The target is a DUF4388 domain-containing protein.

Target sequence: MDLEGKLNVFEPTTVFQMLNLAQITGRLTLDARFNSARIYFILGNITYAELSNRPLKLGEYLVREGLINSDQLDKALRKKAKGKKIGTILVQSGAISENELRCAIENQIKEVVYEVVRWREGWFTFEEGKKPDAQDILIDIPIDHLMLEGMKRMDELGEKS

Starting minibinder sequence: MSEIFRSLLRRLAEAADESDYIAGFLRYFKRAVRRNGEPLDDFESWTVEDLRAYREELRAAEQ

Modelled complex:
């Protein structure tokens, strides 16, 4: 492990800021009592994120948000071929636009991050050089915006950390 | 040093009593300073004890 610690000592936002400023590529794993998360960084910016207890695959996220329906997802999954990802198939078929796909992936990442920034118990590990598996579109989300929005959501929920 | 780095250094100093984990954070802080072109000065040689000394300086300045 290249970095590790306890979340009651180093809040997730502090860990995010350190990784961002150090411009590091790798995988952050956070383990809380009720969930865990994997967050991937490329040169200090978040490119992918998932919750381990409830992995929300891209296709399922698109259905949940109403961008496609279950039938469209099922059709895309049946057409899935080597080297093609579900998002690419959906764009090529016209079910969503490329911009809709990008926004959906960004929103999925933001939802994971906003959940994680509330964690105050558990621990984290960081593995430098670990990259996500295949991705439809590589995105690059500025961490300062994510941390500010995450803190705003905590205030709206009546939690302060 | 910019305010962003000063803020992070203060956070590390506040956590200095958790020495089992702080050494890793200090190493990454040094890399962050280096990679962002911030003045490295004596930080390259800092240990956790230097971080604790800095914490005491901050406390004295605040009263």
């Amino acid at each position: 492990m290249d970095l590790e610690g306890k979340l009651n000592v180093f809040e997730p936002t502090t860990v995010f800021q350190m990784l961002n400023l150090a411009q590091i590529t790798g995988r952050l794993t956070l383990d809380a009592r009720f969930n865990s998360a994997r967050i991937y960084f490329i040169l200090g910016n978040i490119t992918y994120a998932e919750l381990s207890n409830r992995p929300l695959k891209l296709g399922e996220y698109l259905v949940r948000e109403g961008l496609i329906n279950s039938d469209q997802l099922d059709k895309a999954l049946r057409k899935k071929a080597k080297g093609k990802k579900i998002g690419t198939i959906l764009v090529q078929s016209g079910a969503i636009s490329e911009n809709e796909l990008r926004c959906a992936i960004e929103n999925q990442i933001k939802e994971v991050v906003y959940e994680v920034v509330r964690w105050r118990e558990g621990w984290f590990t960081f593995e430098e050089g670990k990259k996500p598996d295949a991705q439809d579109i590589l995105i690059d989300i500025p961490i300062d915006h994510l941390m500010l929005e995450g803190m705003k959501r905590m205030d709206e929920l009546g939690e302060k950390s | 040093m910019s305010e962003i780095f000063r803020s992070l250094l203060r956070r590390l100093a506040e956590a200095a009593d958790e020495s089992d984990y702080i050494a890793g954070f200090l190493r990454y802080f040094k890399r962050a300073v280096r990679r962002n072109g911030e003045p490295l000065d004596d930080f390259e040689s800092w240990t956790v004890e230097d971080l604790r000394a800095y914490r005491e300086e901050l406390r004295a300045a605040e009263q």

Nothing here was measured; every structure and every effect is a computed prediction.

## Step 1: positions 12, 25 and 28

The first step gave the binder isoleucine in place of Leu12, leucine in place of Phe25 and alanine in place of Tyr28. On the target, Leu12 had touched Met18, and Phe25 had touched Leu3, Phe10 and Phe124. Tyr28 had nestled among the target's Leu3, Met18, Leu19, Ile24 and Phe126, hydrogen-bonding to Glu128.

The predicted interaction suffered badly, and the variant could not be placed reliably. Removing both rings probably emptied much of the hydrophobic interface, though no swap was isolated. The starting design remained the incumbent, the best so far.

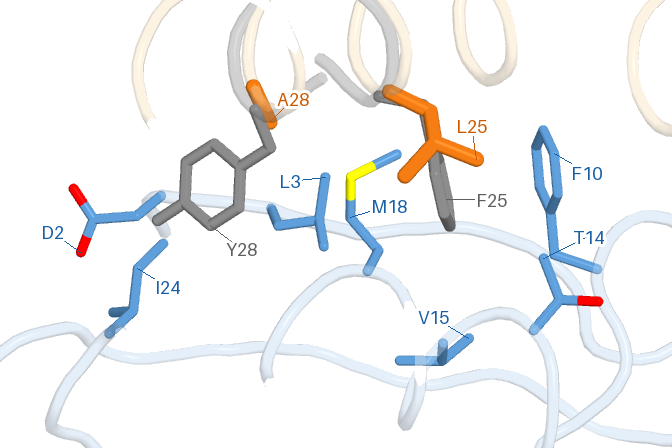
Alanine at 28 and leucine at 25 (orange, old side chains gray), overlaid on the earlier pose, with target residues including Leu3, Phe10 and Met18 in blue. Only one of the repeated predictions is pictured each time, with dashes for its possible hydrogen bonds; the text goes by what most predictions agree on, which may be fewer bonds.

## Step 2: position 20

Next came proline in place of Asp20, a binder loop residue with no lasting target contact.

When this swap was modeled, the complex was stabilized, and the variant became the incumbent. Proline made no consistent contact either, so contacts did not explain the gain. It may have stiffened the loop between the first and second helices.

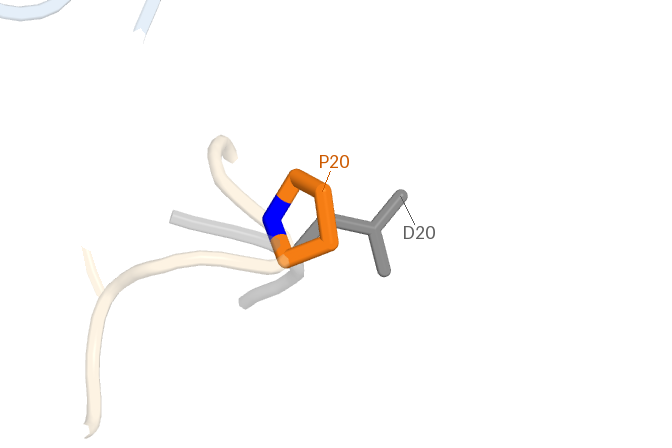
Proline in place of Asp20, with no target residue near enough to draw.

## Step 3: position 12

This step put aspartate in place of Leu12, which rested on the target's Met18 from the binder's first helix.

Once aspartate was introduced, the predicted interaction weakened sharply, leaving no dependable binding arrangement. Burying a charge beside methionine means stripping away its water with little in return, which was the likely cost.

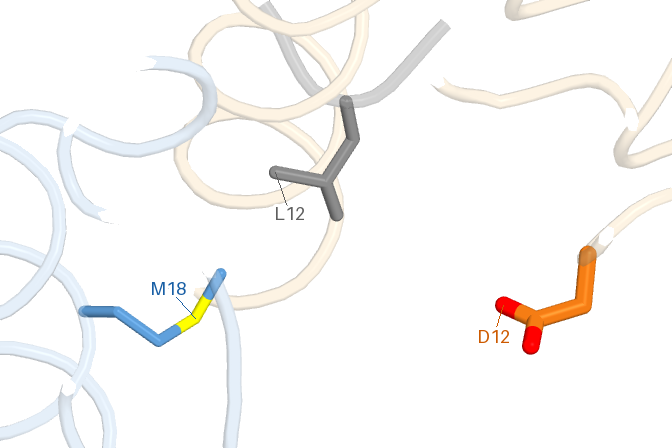
Aspartate at 12, overlaid on the earlier pose beside target Met18.

## Step 4: positions 12, 15 and 19

The binder received phenylalanine in place of Leu12, glycine in place of Ala15 and aspartate in place of Ser19. Leu12 had met target Met18, Ala15 had met target Phe10, and Ser19 had grazed the target's Glu4, Val9 and Phe10.

Relative to the incumbent, these swaps greatly weakened the predicted association, and the binder's position became uncertain. The ring may have crowded the interface, or glycine may have loosened the helix.

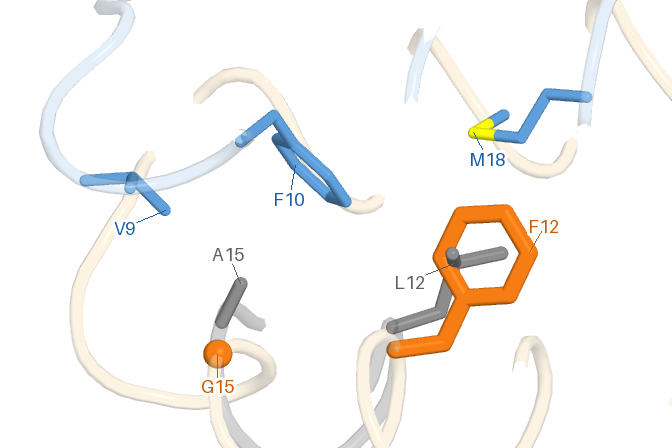
Phenylalanine at 12 and glycine at 15, with target Val9, Phe10 and Met18.

## Step 5: position 28

Phenylalanine in place of Tyr28 removed just a hydroxyl from the binder, the one linking this well-packed ring to target Glu128.

Against the incumbent, predicted binding was weaker. The ring kept its hydrophobic neighbors and added target Asp2, while binder Leu12 reached target Phe10. The hydrogen bond was gone, however, and a ring of the same size apparently offered too little compensation.

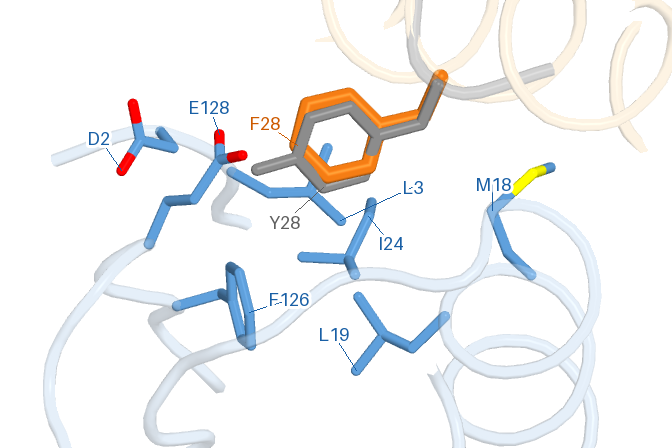
Phenylalanine at 28 among target Asp2, Leu3, Met18, Leu19, Ile24, Phe126 and Glu128.

## Step 6: position 28

Then came tryptophan in place of Tyr28, the same binder residue that filled the target's hydrophobic pocket and bonded to its Glu128.

The predicted interaction was essentially unaffected, and the incumbent kept tyrosine. Tryptophan held the pocket contacts without the hydrogen bond, so its larger surface may have made up the difference. Other contacts shifted too: binder Arg31 gained a bond to the target's backbone, while binder Arg35 lost its own.

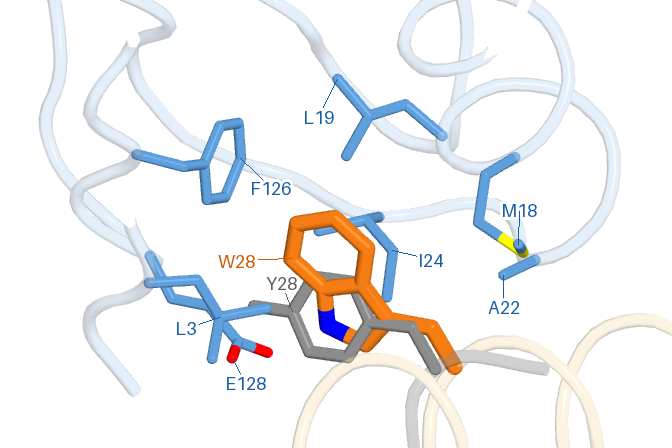
Tryptophan at 28 among target residues including Leu3, Met18, Ile24, Phe126 and Glu128.

## Step 7: positions 8, 24 and 27

This step combined tryptophan in place of Leu8, valine in place of Gly24 and phenylalanine in place of Arg27. On the target, Leu8 had contacted Met18, Gly24 had brushed Asp2 and Leu3, and Arg27 had hydrogen-bonded to the Asp2 backbone.

When these swaps were modeled, the complex was severely destabilized, with no convincing fit. Added bulk at 8 or 24 could have held the surfaces apart, and phenylalanine could not supply arginine's bond.

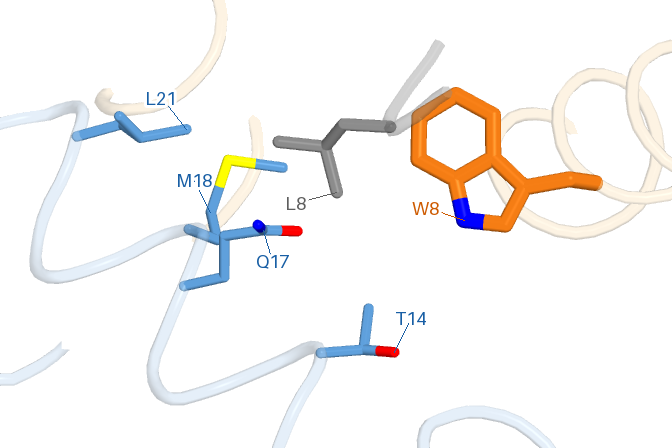
Tryptophan at 8, overlaid on the earlier pose near target Thr14, Gln17, Met18 and Leu21.

## Step 8: positions 5, 8 and 18

The binder took glutamate in place of Phe5, glycine in place of Leu8 and leucine in place of Glu18. The old residues had leaned on the target's Leu21, Met18 and Val9, respectively.

Once these were introduced, the computed interaction weakened greatly, and no trustworthy complex emerged. Stripping hydrophobic side chains from the first helix was a plausible cause, although the loop swap could also have contributed.

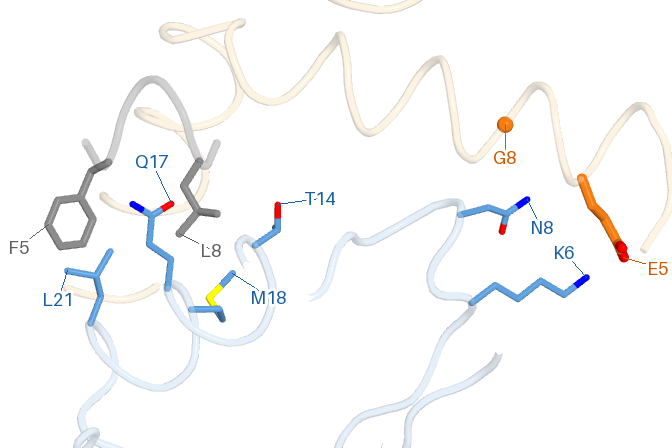
Glycine at 8 and glutamate at 5, overlaid on the earlier pose, with target residues including Gln17, Met18 and Leu21.

## Step 9: position 5

Tyrosine in place of Phe5 added a hydroxyl to the binder ring lying against target Leu21.

Relative to the incumbent, this greatly weakened the predicted association. The ring still touched Leu21, and binder Leu12 gained target Phe10. But binder Arg31 lost target Ile24, and binder Arg35 lost its backbone bonds to target Ala22 and Gln23. Accommodating the hydroxyl may have shifted the binder, though the contacts only partly explained so large a drop.

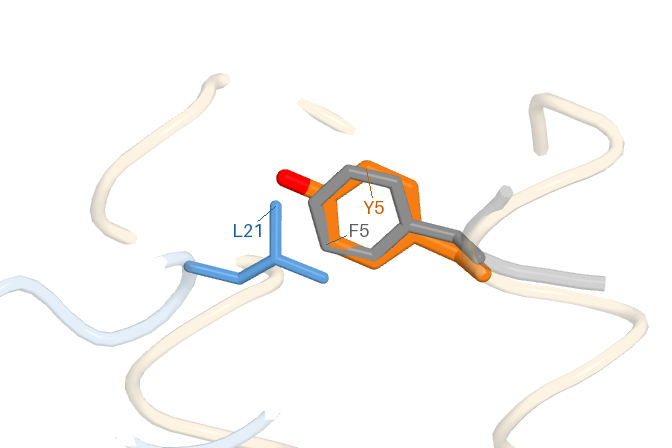
Tyrosine at 5 beside target Leu21.

## Step 10: positions 12, 22 and 32

Here the binder had lysine in place of Leu12, tyrosine in place of Ile22 and serine in place of Ala32. Their target partners had been Met18 for Leu12, Phe10 for Ile22, and Leu21 and Ala22 for Ala32.

The predicted interaction suffered heavily, and the binder found no clear seat. Each swap brought a polar group toward a nonpolar surface, so any of them might have been responsible.

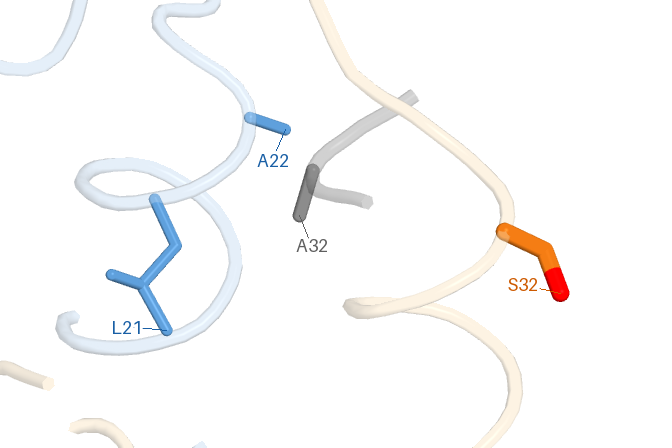
Serine at 32, overlaid on the earlier pose beside target Leu21 and Ala22.

## Step 11: positions 12, 31 and 32

The binder swaps were isoleucine in place of Leu12, glutamine in place of Arg31 and tyrosine in place of Ala32. Leu12 had touched target Met18, and Ala32 target Leu21 and Ala22. Arg31 had lain along the target's Ile24, forming a salt bridge with its Glu128.

Against the incumbent, predicted binding was weaker. Ile12 contacted target Phe10 instead, Gln31 only skimmed the surface, and Tyr32 retained just target Leu21. Binder Arg35 and Asn36 lost their backbone bonds to target Gln23 and Leu21. Perhaps the bulky tyrosine lifted this end of the second helix.

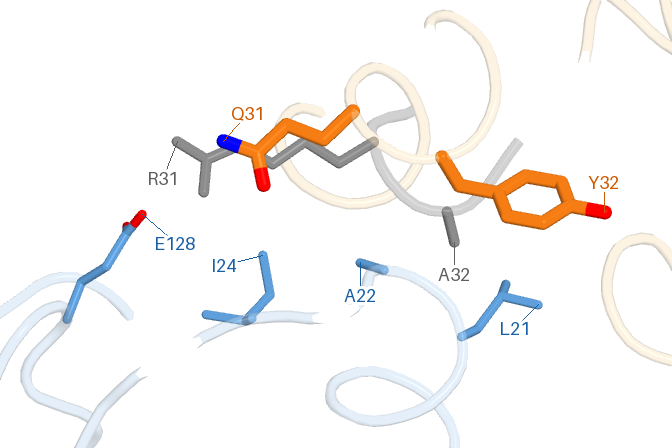
Glutamine at 31 and tyrosine at 32, with target Leu21, Ala22, Ile24 and Glu128.

## Step 12: position 18

Arginine in place of Glu18 reversed the charge of a binder loop residue that rested on target Val9.

When arginine was modeled, the complex was strongly destabilized and its geometry was left unresolved. The Val9 contact alone did not explain this; the new charge or extra length may have disturbed the loop.

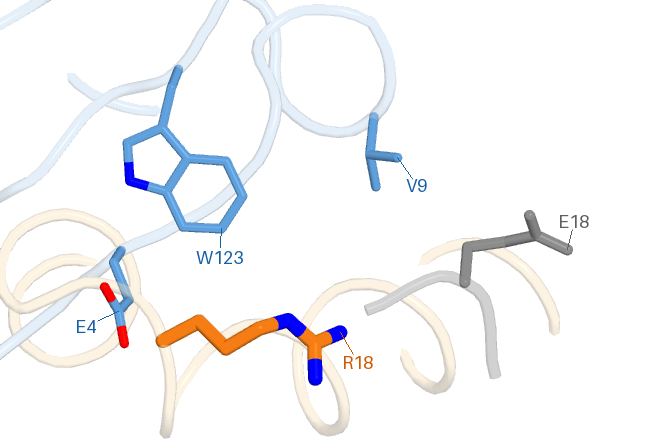
Arginine at 18, overlaid on the earlier pose near target Glu4, Val9 and Trp123.

## Step 13: positions 8, 12 and 28

This step brought serine in place of Leu8, isoleucine in place of Leu12 and asparagine in place of Tyr28. Both binder leucines had pressed on target Met18, and the tyrosine had filled the adjoining pocket.

Once these were introduced, the predicted interaction weakened drastically, with no reliable docking. Isoleucine at 12 had allowed a defined complex in step 11, so the small polar residues at 8 and 28 were the likelier causes.

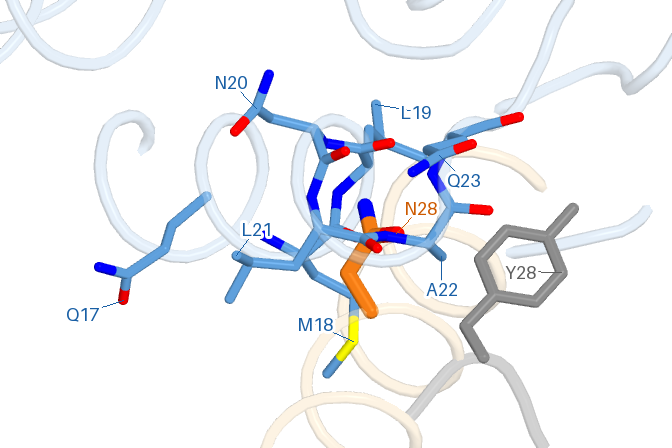
Asparagine at 28, overlaid on the earlier pose, with target Gln17 through Gln23.

## Step 14: position 25

Next was methionine in place of Phe25, the binder ring set against the target's Leu3, Phe10 and Phe124.

Relative to the incumbent, methionine weakened the predicted association greatly, and the binder could no longer be positioned with confidence. Hydrophobic character alone seemed insufficient. A flat, rigid ring probably suited those aromatic neighbors better than a flexible chain.

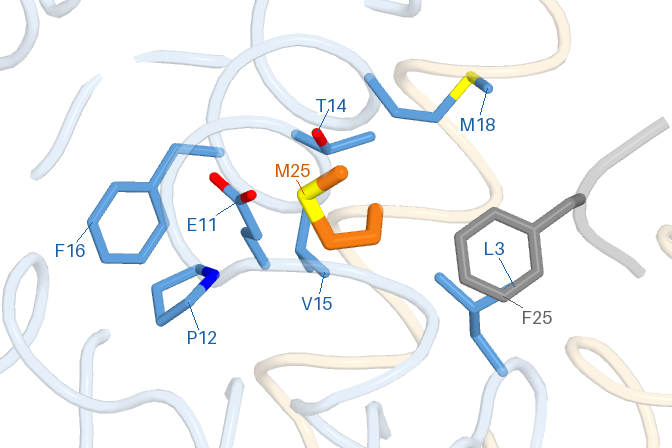
Methionine at 25, overlaid on the earlier pose, with target residues including Leu3, Val15 and Met18.

## Step 15: positions 12, 29 and 31

The binder received aspartate in place of Leu12, tyrosine in place of Phe29 and methionine in place of Arg31. Leu12 and Phe29 had shared target Met18, while Arg31 had engaged target Ile24 and Glu128.

Against the incumbent, predicted binding was far weaker, without a credible arrangement. Aspartate at 12 had done similar damage alone, so this step revealed little about the other swaps.

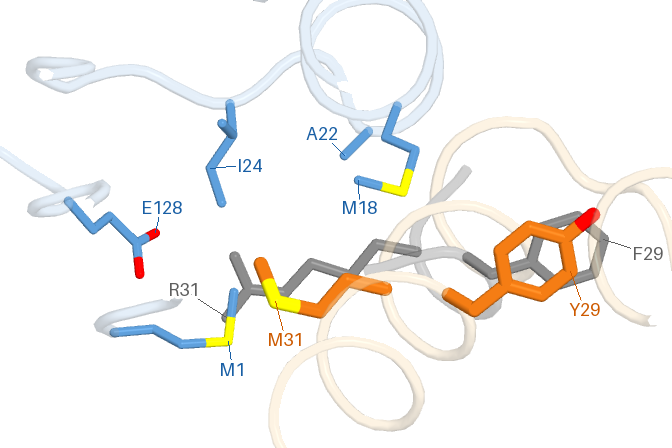
Methionine at 31 and tyrosine at 29, with target Met1, Met18, Ala22, Ile24 and Glu128.

## Step 16: positions 21, 35 and 36

This step gave the binder serine in place of Tyr21, isoleucine in place of Arg35 and histidine in place of Asn36. Tyr21 had rested on target Glu4 and Trp123. Arg35 had hydrogen-bonded to the target's backbone at Ala22 and Gln23, and Asn36 at Leu21.

The predicted interaction benefited, and this variant, still carrying Pro20, became the incumbent. Ser21 touched target Leu3 and bonded to the backbone of target Glu4. Ile35 lay against target Ala22 and Gln23, while His36 kept the bond to target Leu21 and also packed against it.

Elsewhere in the binder, Leu12 reached target Phe10, Pro20 reached target Glu4, and Arg31 traded its salt bridge for a backbone bond to target Gln23. A closer fit at both ends of the second helix may have been the reason, but no single swap could be credited.

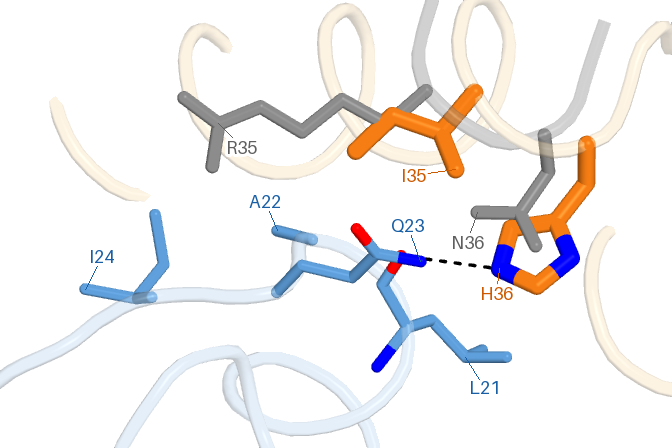
Isoleucine at 35 and histidine at 36, with target Leu21, Ala22, Gln23 and Ile24.

## Step 17: position 11

Serine in place of Arg11 shortened a binder side chain that had lain against target Thr14 and hydrogen-bonded to it.

When serine was modeled, the complex was about as stable as before, and the incumbent stayed. Ser11 only grazed target Phe10 and Thr14, suggesting that arginine's bond had contributed little, perhaps because water competed for it.

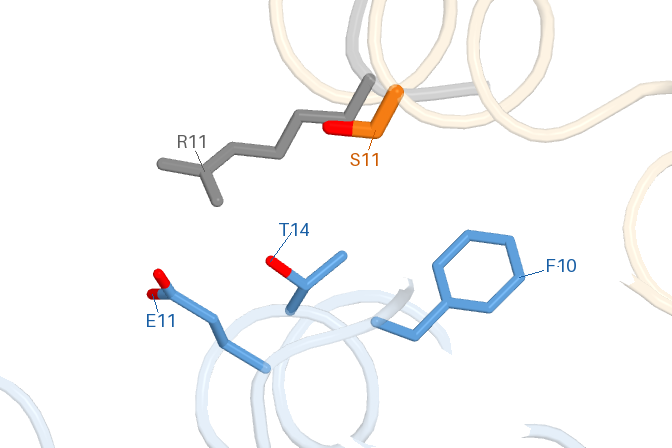
Serine at 11 near target Phe10, Glu11 and Thr14.

## What this target wants

The best design came from step 16, with proline in place of Asp20, serine in place of Tyr21, isoleucine in place of Arg35 and histidine in place of Asn36. It was predicted to bind far better than the starting design.

Final sequence: MSEIFRSLLRRLAEAADESPSIAGFLRYFKRAVRIHGEPLDDFESWTVEDLRAYREELRAAEQ

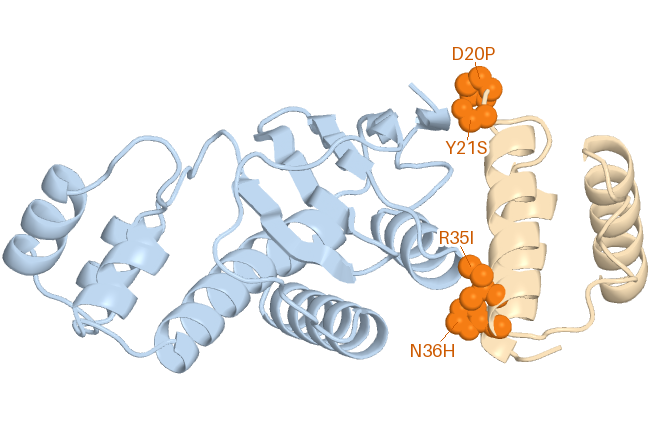
The final complex, with the target pale blue, the binder pale orange and the changed side chains as orange spheres.

The predictions favored a hydrophobic binder face over the target's Leu3, Phe10, Met18 and Leu21. On the binder, that meant phenylalanine at 5 and 25, tyrosine or tryptophan at 28, and a nonpolar residue such as leucine at 12. Leu8, Ala15, Phe29 and Ala32 completed that face, though they were only changed in combinations.

Around this core, the predictions favored Pro20 in the binder's loop, and Ser21, Ile35 and His36 as a set. Binder Arg11 and the salt bridge from Arg31 appeared dispensable. The changes to avoid, by these predictions, were a charge at 12, arginine in place of Glu18, a hydroxyl on the ring at 5, a flexible chain at 25, and anything smaller than tyrosine at 28.